The target is an NlpC/P60 domain-containing protein.

Target sequence: MHPTNDFTDLLGTPFEQMKCWELVAEVYRRSGIELPNYTDVQMGDWQEIREPGEMNVLVFALYGKELDHVGVYIGAGNFIHATQKSGVCIEHISKYVPRLRHIYRWKGDTNG

Starting nanobody, numbered sequentially along the chain: EVQLVESGGGLVQAGGSLRLSCVASGIDISSDTMAWYRQPPGNERDWVATILSELIAYADSVKGRFTVSRDNAKNTLYLQMNSLEPEDTATYYCWDRYNEIWGQGTLVTVSS

In silico complex, binder last:
Amino acid sequence: MHPTNDFTDLLGTPFEQMKCWELVAEVYRRSGIELPNYTDVQMGDWQEIREPGEMNVLVFALYGKELDHVGVYIGAGNFIHATQKSGVCIEHISKYVPRLRHIYRWKGDTNG
Amino acid sequence: EVQLVESGGGLVQAGGSLRLSCVASGIDISSDTMAWYRQPPGNERDWVATILSELIAYADSVKGRFTVSRDNAKNTLYLQMNSLEPEDTATYYCWDRYNEIWGQGTLVTVSS
């Protein structure tokens, strides 16, 4: 049995090749969901939720005070994201909790 | 009428203990990501601790001395502060991520 969040082949992808939203979109594509380009994102397709669950998008103020970074929660306190320093990596959310601003669940059409 | 109200601050000697409370009214904070911050006199607001689901994370400066807990039935977040040091002197604020609100703060003064 393999979890849907096996992303080992993405690890280490340089940020120049896969930025944070592109990483999120790839994770969703592997689960059968085609997300729009970042510029076409509609907030009505996302629900703010209280606690992170698998596949939820985490939104951070990582580099400054504005919302500037995203990743995908993959369970057990871990999330996958693309960073300028390390590229695509999996890290524990505890490292970033002071920066966490939103937790979004996709509510767009996934079953037609 | 929606607010977070901190209490439990006061004057305490170094080495002493205080417990801060953050009571929410007009909103339900059950299972929310919540945090404690503090603002030392004349300084910026610093992160102290976050509770996120079952994860509790602490700033290095308070780890081992401070403990966060929550009573969802009372809609209250707590900060138990032990082994207080003069450097812990600050106004302490609670913050609720989901509702994006801050409390008014409670002053803690630790005398040498």
């Amino acid at each position: 049995m393999h979890p849907t969040n096996d992303f080992t082949d993405l690890l280490g992808t340089p940020f120049e090749q896969m930025k944070c939203w592109e990483l999120v979109a790839e994770v969703y594509r592997r689960s059968g969901i085609e997300l729009p380009n970042y510029t076409d994102v509609q907030m009505g397709d996302w629900q703010e939720i209280r606690e992170p669950g698998e596949m939820n998008v985490l939104v951070f103020a990582l580099y400054g005070k504005e919302l500037d970074h995203v990743g995908v929660y993959i369970g057990a306190g871990n999330f996958i994201h693309a960073t300028q320093k390390s590229g695509v990596c999996i890290e524990h959310i505890s490292k970033y909790v002071p920066r966490l601003r939103h937790i979004y669940r996709w509510k767009g059409d996934t079953n037609g | 009428e929606v607010q977070l109200v901190e209490s439990g601050g006061g004057l305490v000697q170094a080495g002493g203990s205080l417990r801060l409370s953050c009571v929410a009214s007009g909103i339900d904070i059950s299972s929310d990501t919540m945090a404690w911050y503090r603002q030392p006199p004349g300084n910026e607001r610093d992160w102290v601790a976050t509770i996120l689901s079952e994860l509790i994370a602490y700033a290095d400066s308070v780890k081992g001395r401070f403990t966060v807990s929550r009573d969802n039935a009372k809609n209250t977040l707590y900060l138990q502060m032990n082994s207080l040091e003069p450097e812990d002197t600050a106004t302490y604020y609670c913050w609720d991520r989901y509702n994006e609100i801050w409390g008014q703060g409670t002053l803690v003064t630790v005398s040498s």

All structures and binding effects here are computed, not measured, and may be mistaken.

## Mutant 1: positions 52 and 97

Once Leu52Phe/Arg97Lys is in the sequence, predicted affinity is far lower than for the starting design, our first reference. There, Leu52 in CDR2 rests against target Pro52 and Ile93. Arg97 in CDR3 forms a salt bridge with target Glu48, hydrogen-bonds to the backbone of Ile49, Arg50 and Arg101, and lies along Leu100, Arg101 and Ile103. Lysine keeps the charge but offers fewer hydrogen-bond donors, and phenylalanine needs more room. The mutant cannot be placed reliably, so either could be responsible.

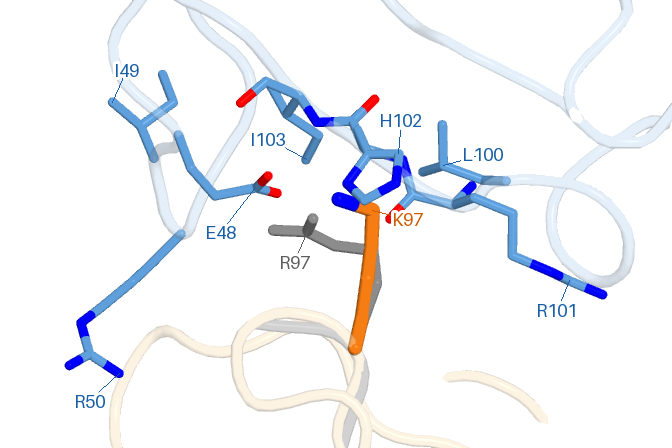
Arg97Lys overlaid on the reference pose near target Glu48, Arg101 and Ile103, with the old side chain gray, the new one orange and target residues blue. Dashes in these pictures mark polar contacts in a single prediction; a bond that most other predictions lack is treated as absent in the text.

## Mutant 2: positions 97 and 98

Arg97Thr/Tyr98Asp is expected to weaken binding greatly, and no dependable complex emerges. In the reference, Tyr98 of CDR3 covers target Glu48, Ile49 and Arg50. Aspartate would replace that broad ring with a negative charge near Glu48, while threonine probably cannot reach as far as Arg97 does.

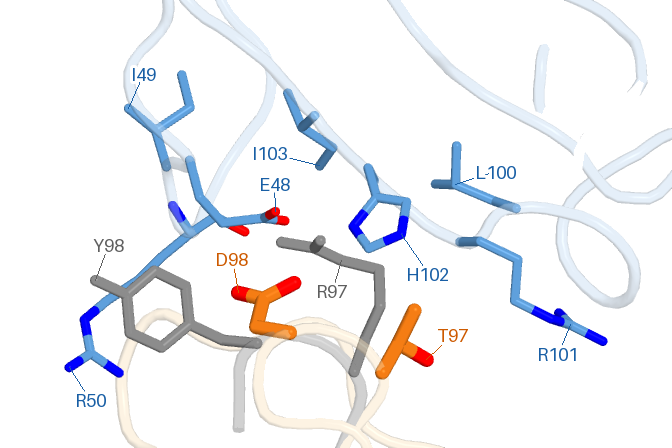
Arg97Thr/Tyr98Asp overlaid on the reference pose beside target Glu48, Ile49, Arg50 and Ile103.

## Mutant 3: positions 97 and 98

The computed effect of Arg97Ser/Tyr98Gly on binding, judged against the reference, is a large reduction. The pose is again uncertain. No acid is added this time, which suggests that stripping these CDR3 side chains of their bulk is damaging enough.

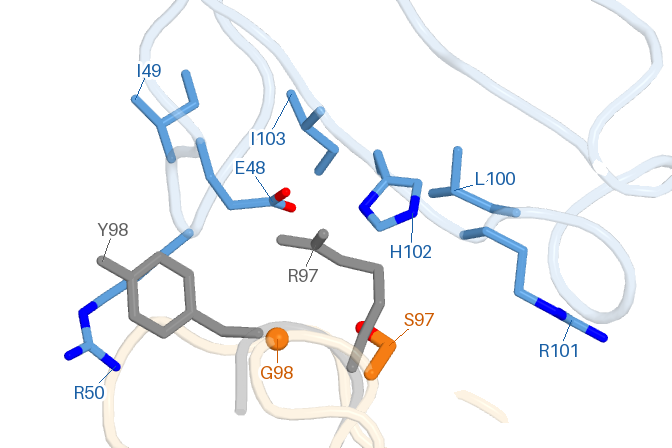
Arg97Ser/Tyr98Gly superimposed on the reference pose, with target Glu48 to Arg50 and Leu100 to Ile103.

## Mutant 4: positions 31 and 98

Introduced into this binder, Ser31Lys/Tyr98Arg is a major predicted setback, with no trustworthy pose. Ser31 in CDR1 touches target Glu51 and Tyr98 touches target Glu48, so positive charges look plausible on paper. Both positions are also near target Arg50, however, and repulsion there may outweigh any attraction.

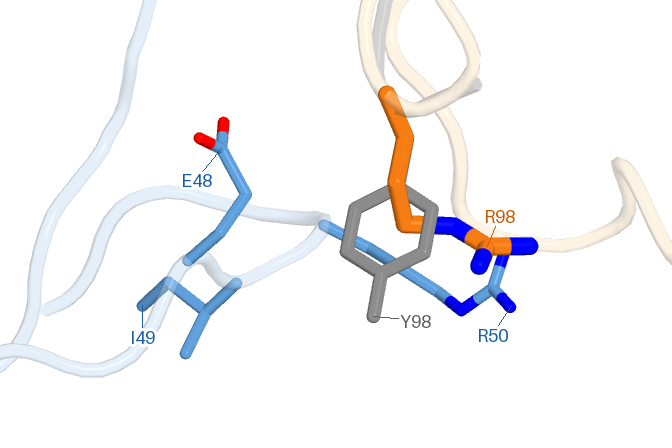
Tyr98Arg overlaid on the reference pose next to target Glu48, Ile49 and Arg50.

## Mutant 5: positions 97 and 98

With Arg97Ala/Tyr98Ser in place, modelled affinity falls steeply and the binder finds no convincing position. Alanine and serine can hardly cover the surface that arginine and tyrosine do, from target Ile49 across to Ile103. As in mutant 3, lost reach is the likely explanation.

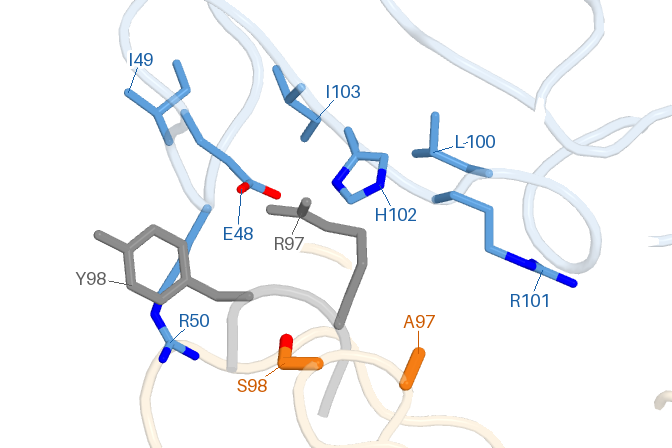
Arg97Ala/Tyr98Ser with target Glu48, Ile49, Arg50 and Ile103.

## Mutant 6: positions 57 and 98

Ala57Tyr/Tyr98Met is expected to improve binding, and it becomes the reference. Ala57 in CDR2 only grazes Ser94 and Val97 on a target helix, whereas tyrosine settles against both. Met98 keeps the contacts with target Glu48, Ile49 and Arg50, so a flexible nonpolar chain can serve there.

Elsewhere, binder Glu100 gains a hydrogen bond to target His102. Binder Ser53 loses its bond to target Glu51, Arg97 its bond to the target Arg101 backbone, and Leu55 its contact with target His92. Fuller coverage of the helix may explain the net gain, though neither change is tested alone.

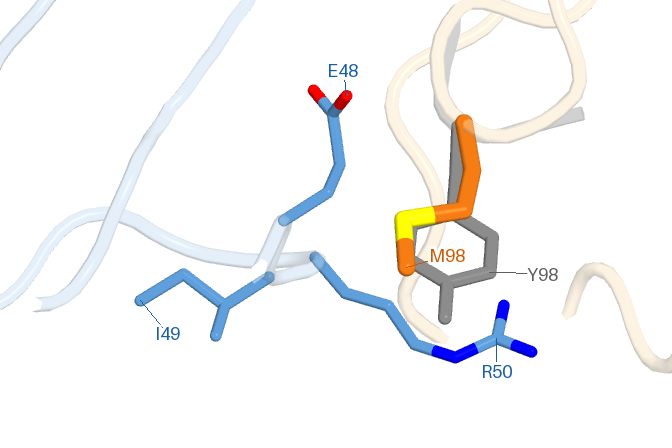
Tyr98Met beside target Glu48, Ile49 and Arg50.

## Mutant 7: positions 31, 52 and 100

Against the new reference, the predicted effect of Ser31Phe/Leu52Ile/Glu100Ser is a reduction in binding. Ser31 now hydrogen-bonds to target Glu51, while phenylalanine merely brushes it and Arg50. Leu52 contacts target Pro52, Ile93 and Leu100, but isoleucine, branching closer to the backbone, retains only Pro52. Ser100 in CDR3 gives up the bond to target His102. Each change sheds an interaction, so all may contribute.

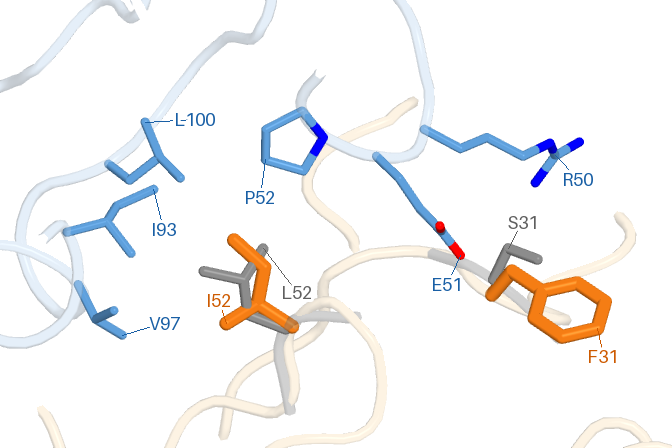
Leu52Ile and Ser31Phe with target Glu51, Pro52, Ile93 and Leu100.

## Mutant 8: positions 33, 50 and 57

In the prediction, Thr33Ser/Thr50Ile/Tyr57Asn is a severe setback and leaves the binding mode unresolved. Thr33 in CDR1 has only glancing contact with target Arg50, but Thr50 in CDR2 and Tyr57 both lean on target Val97. Isoleucine may crowd that valine, and the small, polar asparagine probably covers it poorly.

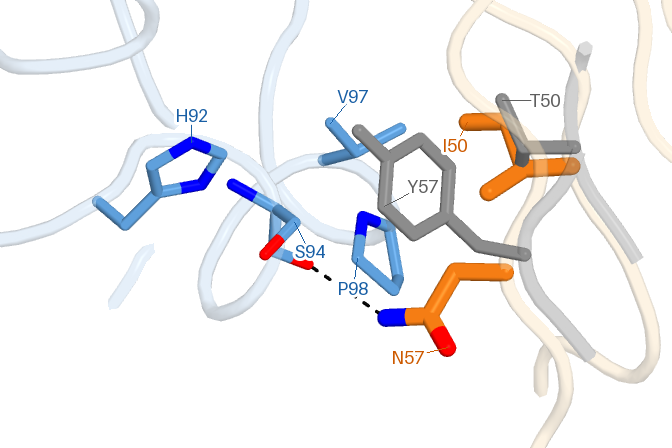
Tyr57Asn and Thr50Ile near target Ser94, Val97 and Pro98.

## Mutant 9: positions 32 and 50

Once Asp32Ser/Thr50Phe is introduced, computed affinity is much lower, with no reliable pose. Threonine already meets target Val97, so there may be no room for a ring. Asp32 in CDR1 only skims target Arg50 in this reference, but forms a salt bridge with it in the starting design, so losing the charge could matter too.

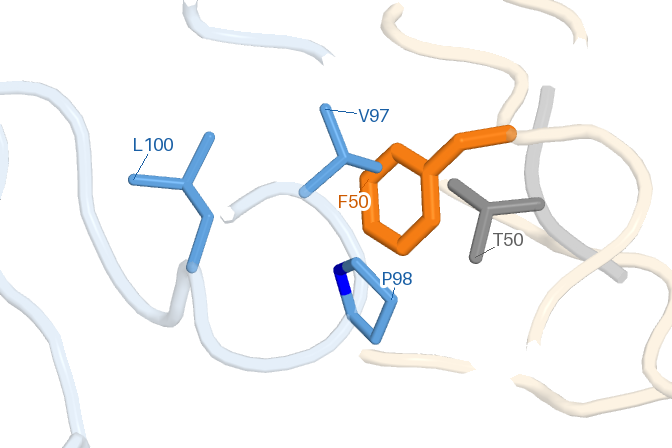
Thr50Phe facing target Val97, Pro98 and Leu100.

## Mutant 10: positions 32, 50 and 57

Asp32Tyr/Thr50Ile/Tyr57Met is expected to weaken binding sharply, and its placement is doubtful. It removes the acid near target Arg50 and alters both CDR2 side chains that meet target Val97. Offering that valine isoleucine and methionine does not rescue the design, which hints that shape matters as well as hydrophobicity.

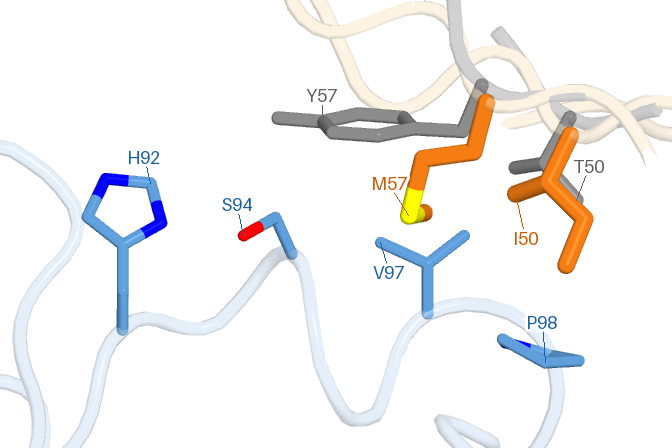
Tyr57Met and Thr50Ile overlaid on the reference pose by target Ser94, Val97 and Pro98.

## Mutant 11: positions 53 and 57

The modelled effect of Ser53Gly/Tyr57Phe is a large loss of binding, without a credible complex. Ser53 in CDR2 makes only light contact with target Glu51 and Pro52, and phenylalanine keeps the ring that meets target Ser94 and Val97. The contacts do not explain this result, although glycine might loosen the loop or the tyrosine hydroxyl might matter.

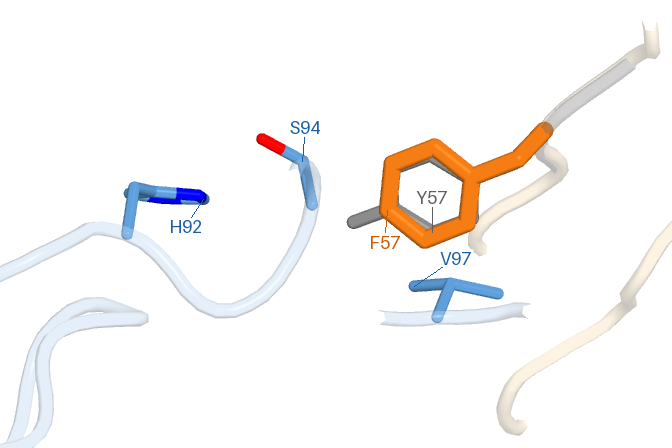
Tyr57Phe next to target His92, Ser94 and Val97.

## Mutant 12: positions 32 and 97

Brought into the reference, Asp32Trp/Arg97Gln is a large predicted setback, and the pose cannot be trusted. Tryptophan puts a bulky ring where an acid faces target Arg50. Glutamine gives up the salt bridge to target Glu48, and its polar tip may be a poor match for target Ile103.

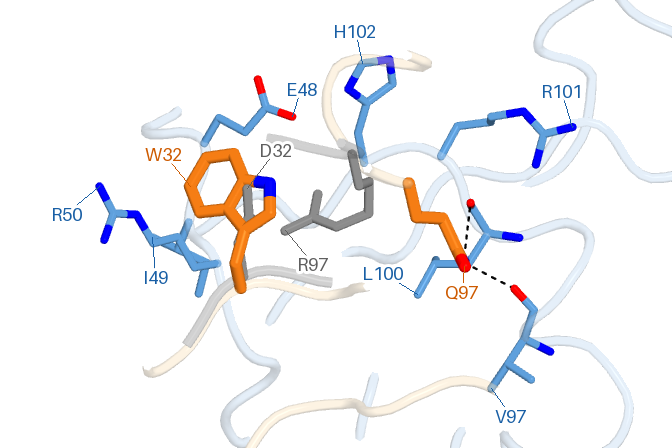
Arg97Gln and Asp32Trp with target Glu48, Arg50 and Arg101.

## Mutant 13: positions 28, 56 and 98

With Asp28Ser/Ile56Pro/Met98Phe in the sequence, predicted affinity is higher, and this becomes the reference. Phe98 covers target Glu48, Ile49 and Arg50 as methionine does, but with a flatter, more rigid surface. In CDR1, the backbone hydrogen bond from Asp28 to target Arg50 fades to a light touch with serine. Position 56 has no lasting target contact either way, so proline could act by stiffening CDR2. Binder Arg97 regains its bond to the target Arg101 backbone, while binder Glu100 loses its bond to target His102. The credit cannot be divided among these changes.

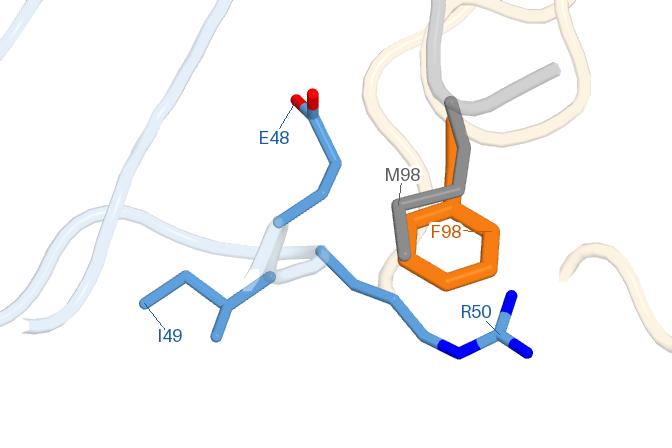
Met98Phe against target Glu48, Ile49 and Arg50.

## Mutant 14: positions 52 and 95

Leu52Gly/Trp95Pro is expected to weaken binding drastically, leaving no well-defined pose. Glycine removes the side chain that fills the hydrophobic patch of target Pro52, Ile93 and Leu100. Trp95 only just reaches target Leu100, but proline at the base of CDR3 could distort the whole loop.

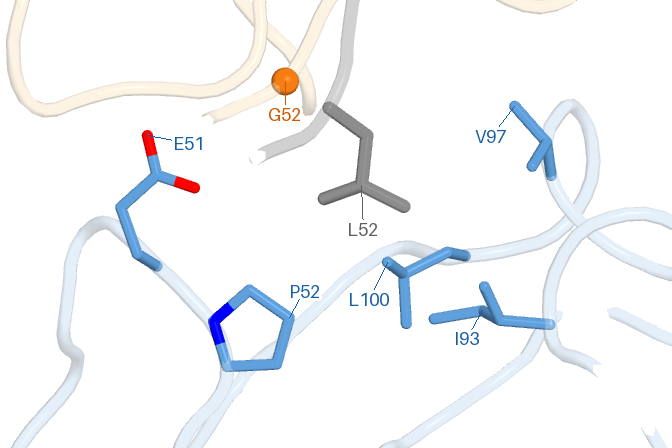
Leu52Gly superimposed on the reference pose near target Pro52, Ile93 and Leu100.

## Mutant 15: positions 28 and 97

The computed effect of Ser28Asp/Arg97Met is an improvement in binding, so both changes carry forward into a new reference. The restored Asp28, like serine, only brushes target Arg50. Met97 abandons the salt bridge to target Glu48 and the backbone hydrogen bonds, yet keeps contact with target Arg101 and Ile103 and adds Leu100. Binder Trp95 now also rests against target Arg101.

Arginine's charge is therefore dispensable in this setting. A long side chain with a nonpolar end seems to suit the site, and would cost less to bury than arginine, lysine or glutamine. That remains an inference, since position 28 changes too.

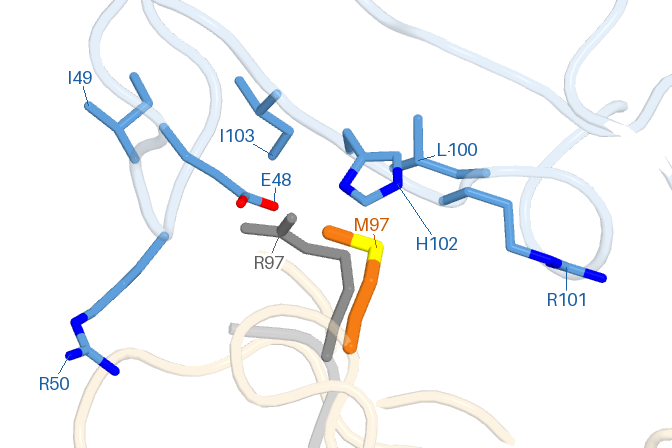
Arg97Met among target Leu100, Arg101 and Ile103.

## Mutant 16: positions 32, 57 and 98

Introduced here, Asp32Ser/Tyr57Leu/Phe98Met is a heavy setback for predicted binding, with an uncertain pose. Serine forfeits the salt bridge that Asp32 makes with target Arg50 in this reference, and leucine replaces the ring against target Ser94 and Val97. Met98 is tolerated in mutant 6, so the other changes are the likelier causes.

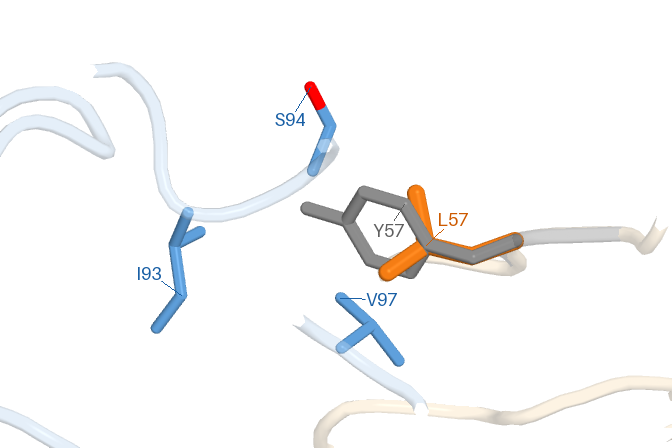
Tyr57Leu overlaid on the reference pose beside target Ile93, Ser94 and Val97.

## Mutant 17: positions 52 and 53

Once Leu52Phe/Ser53Arg is in the sequence, modelled affinity is lower. Phe52 keeps leucine's contacts with target Pro52, Ile93 and Leu100 and adds Val97. Where Ser53 hardly engages the target, Arg53 lies against Pro52 and hydrogen-bonds to Tyr73. These richer contacts do not account for the decline, which might reflect strain from the larger side chains.

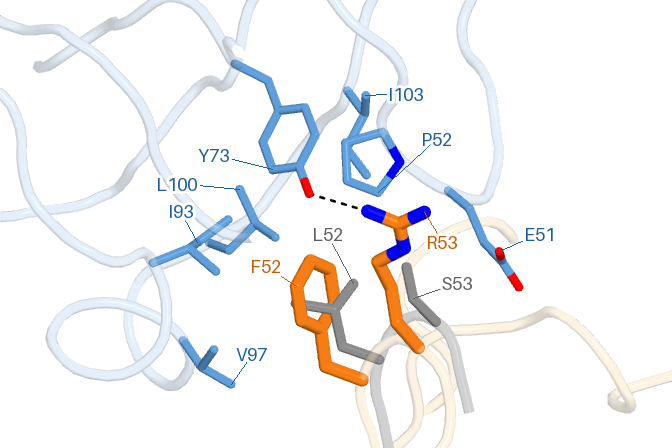
Leu52Phe/Ser53Arg with target Pro52, Tyr73, Ile93, Val97 and Leu100.

## Mutant 18: positions 31 and 32

Ser31Val/Asp32Gln is expected to weaken binding substantially. Val31 keeps serine's contact with target Arg50 but loses Glu51, and neutral Gln32 trades the salt bridge to Arg50 for a glancing touch. Binder Leu52 also leaves target Pro52, and Phe98 leaves target Ile49. Binder Glu100 escapes the like charge of target Glu48 and bonds to His102, but that is not enough. CDR1 may thus help seat the other loops.

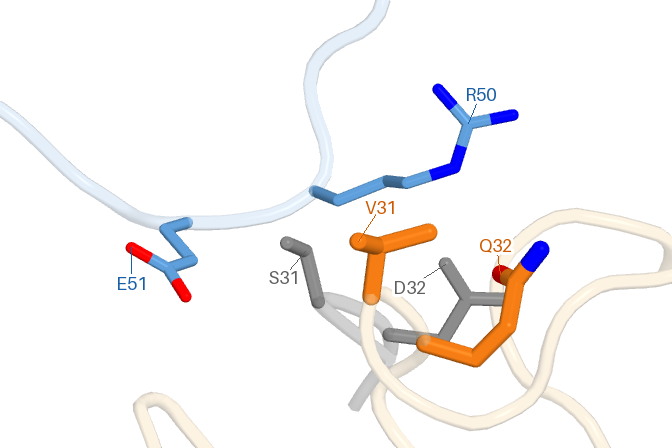
Ser31Val/Asp32Gln beside target Arg50 and Glu51.

## The resulting design

The best design is mutant 15, which carries Ile56Pro/Ala57Tyr/Arg97Met/Tyr98Phe relative to the start. It is predicted to bind far better than the starting nanobody, though confidence in its interface is only moderate.

Final sequence: EVQLVESGGGLVQAGGSLRLSCVASGIDISSDTMAWYRQPPGNERDWVATILSELPYYADSVKGRFTVSRDNAKNTLYLQMNSLEPEDTATYYCWDMFNEIWGQGTLVTVSS

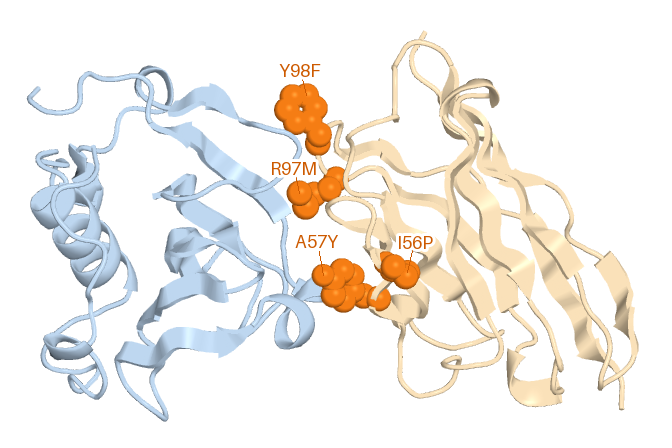
The whole final complex, with the target pale blue, the binder pale orange and the side chains that differ from the start as orange spheres.

## What this target wants

The predictions favor nonpolar coverage from CDR3: methionine at binder position 97 against target Leu100, Arg101 and Ile103, supported by Trp95, and phenylalanine or a similarly large, uncharged side chain at 98 over target Glu48 to Arg50. In CDR2 they favor leucine at 52 for the patch of target Pro52, Ile93 and Leu100, with compact threonine at 50 and tyrosine at 57 against target Val97. Framework Trp47 covers neighboring target Pro98. In CDR1 they favor a small, polar Ser31 by target Glu51 and an acidic Asp32 paired with target Arg50.

They disfavor short side chains at 97 and 98, charge at 98, extra bulk at 50, and replacement of Asp32, Leu52 or Tyr57. Every mutant combines changes, so these preferences are inferred from patterns. Binder Glu54 and Glu100 still sit near the like charges of target Glu51 and Glu48, and the benefit of removing those acids alone is untested.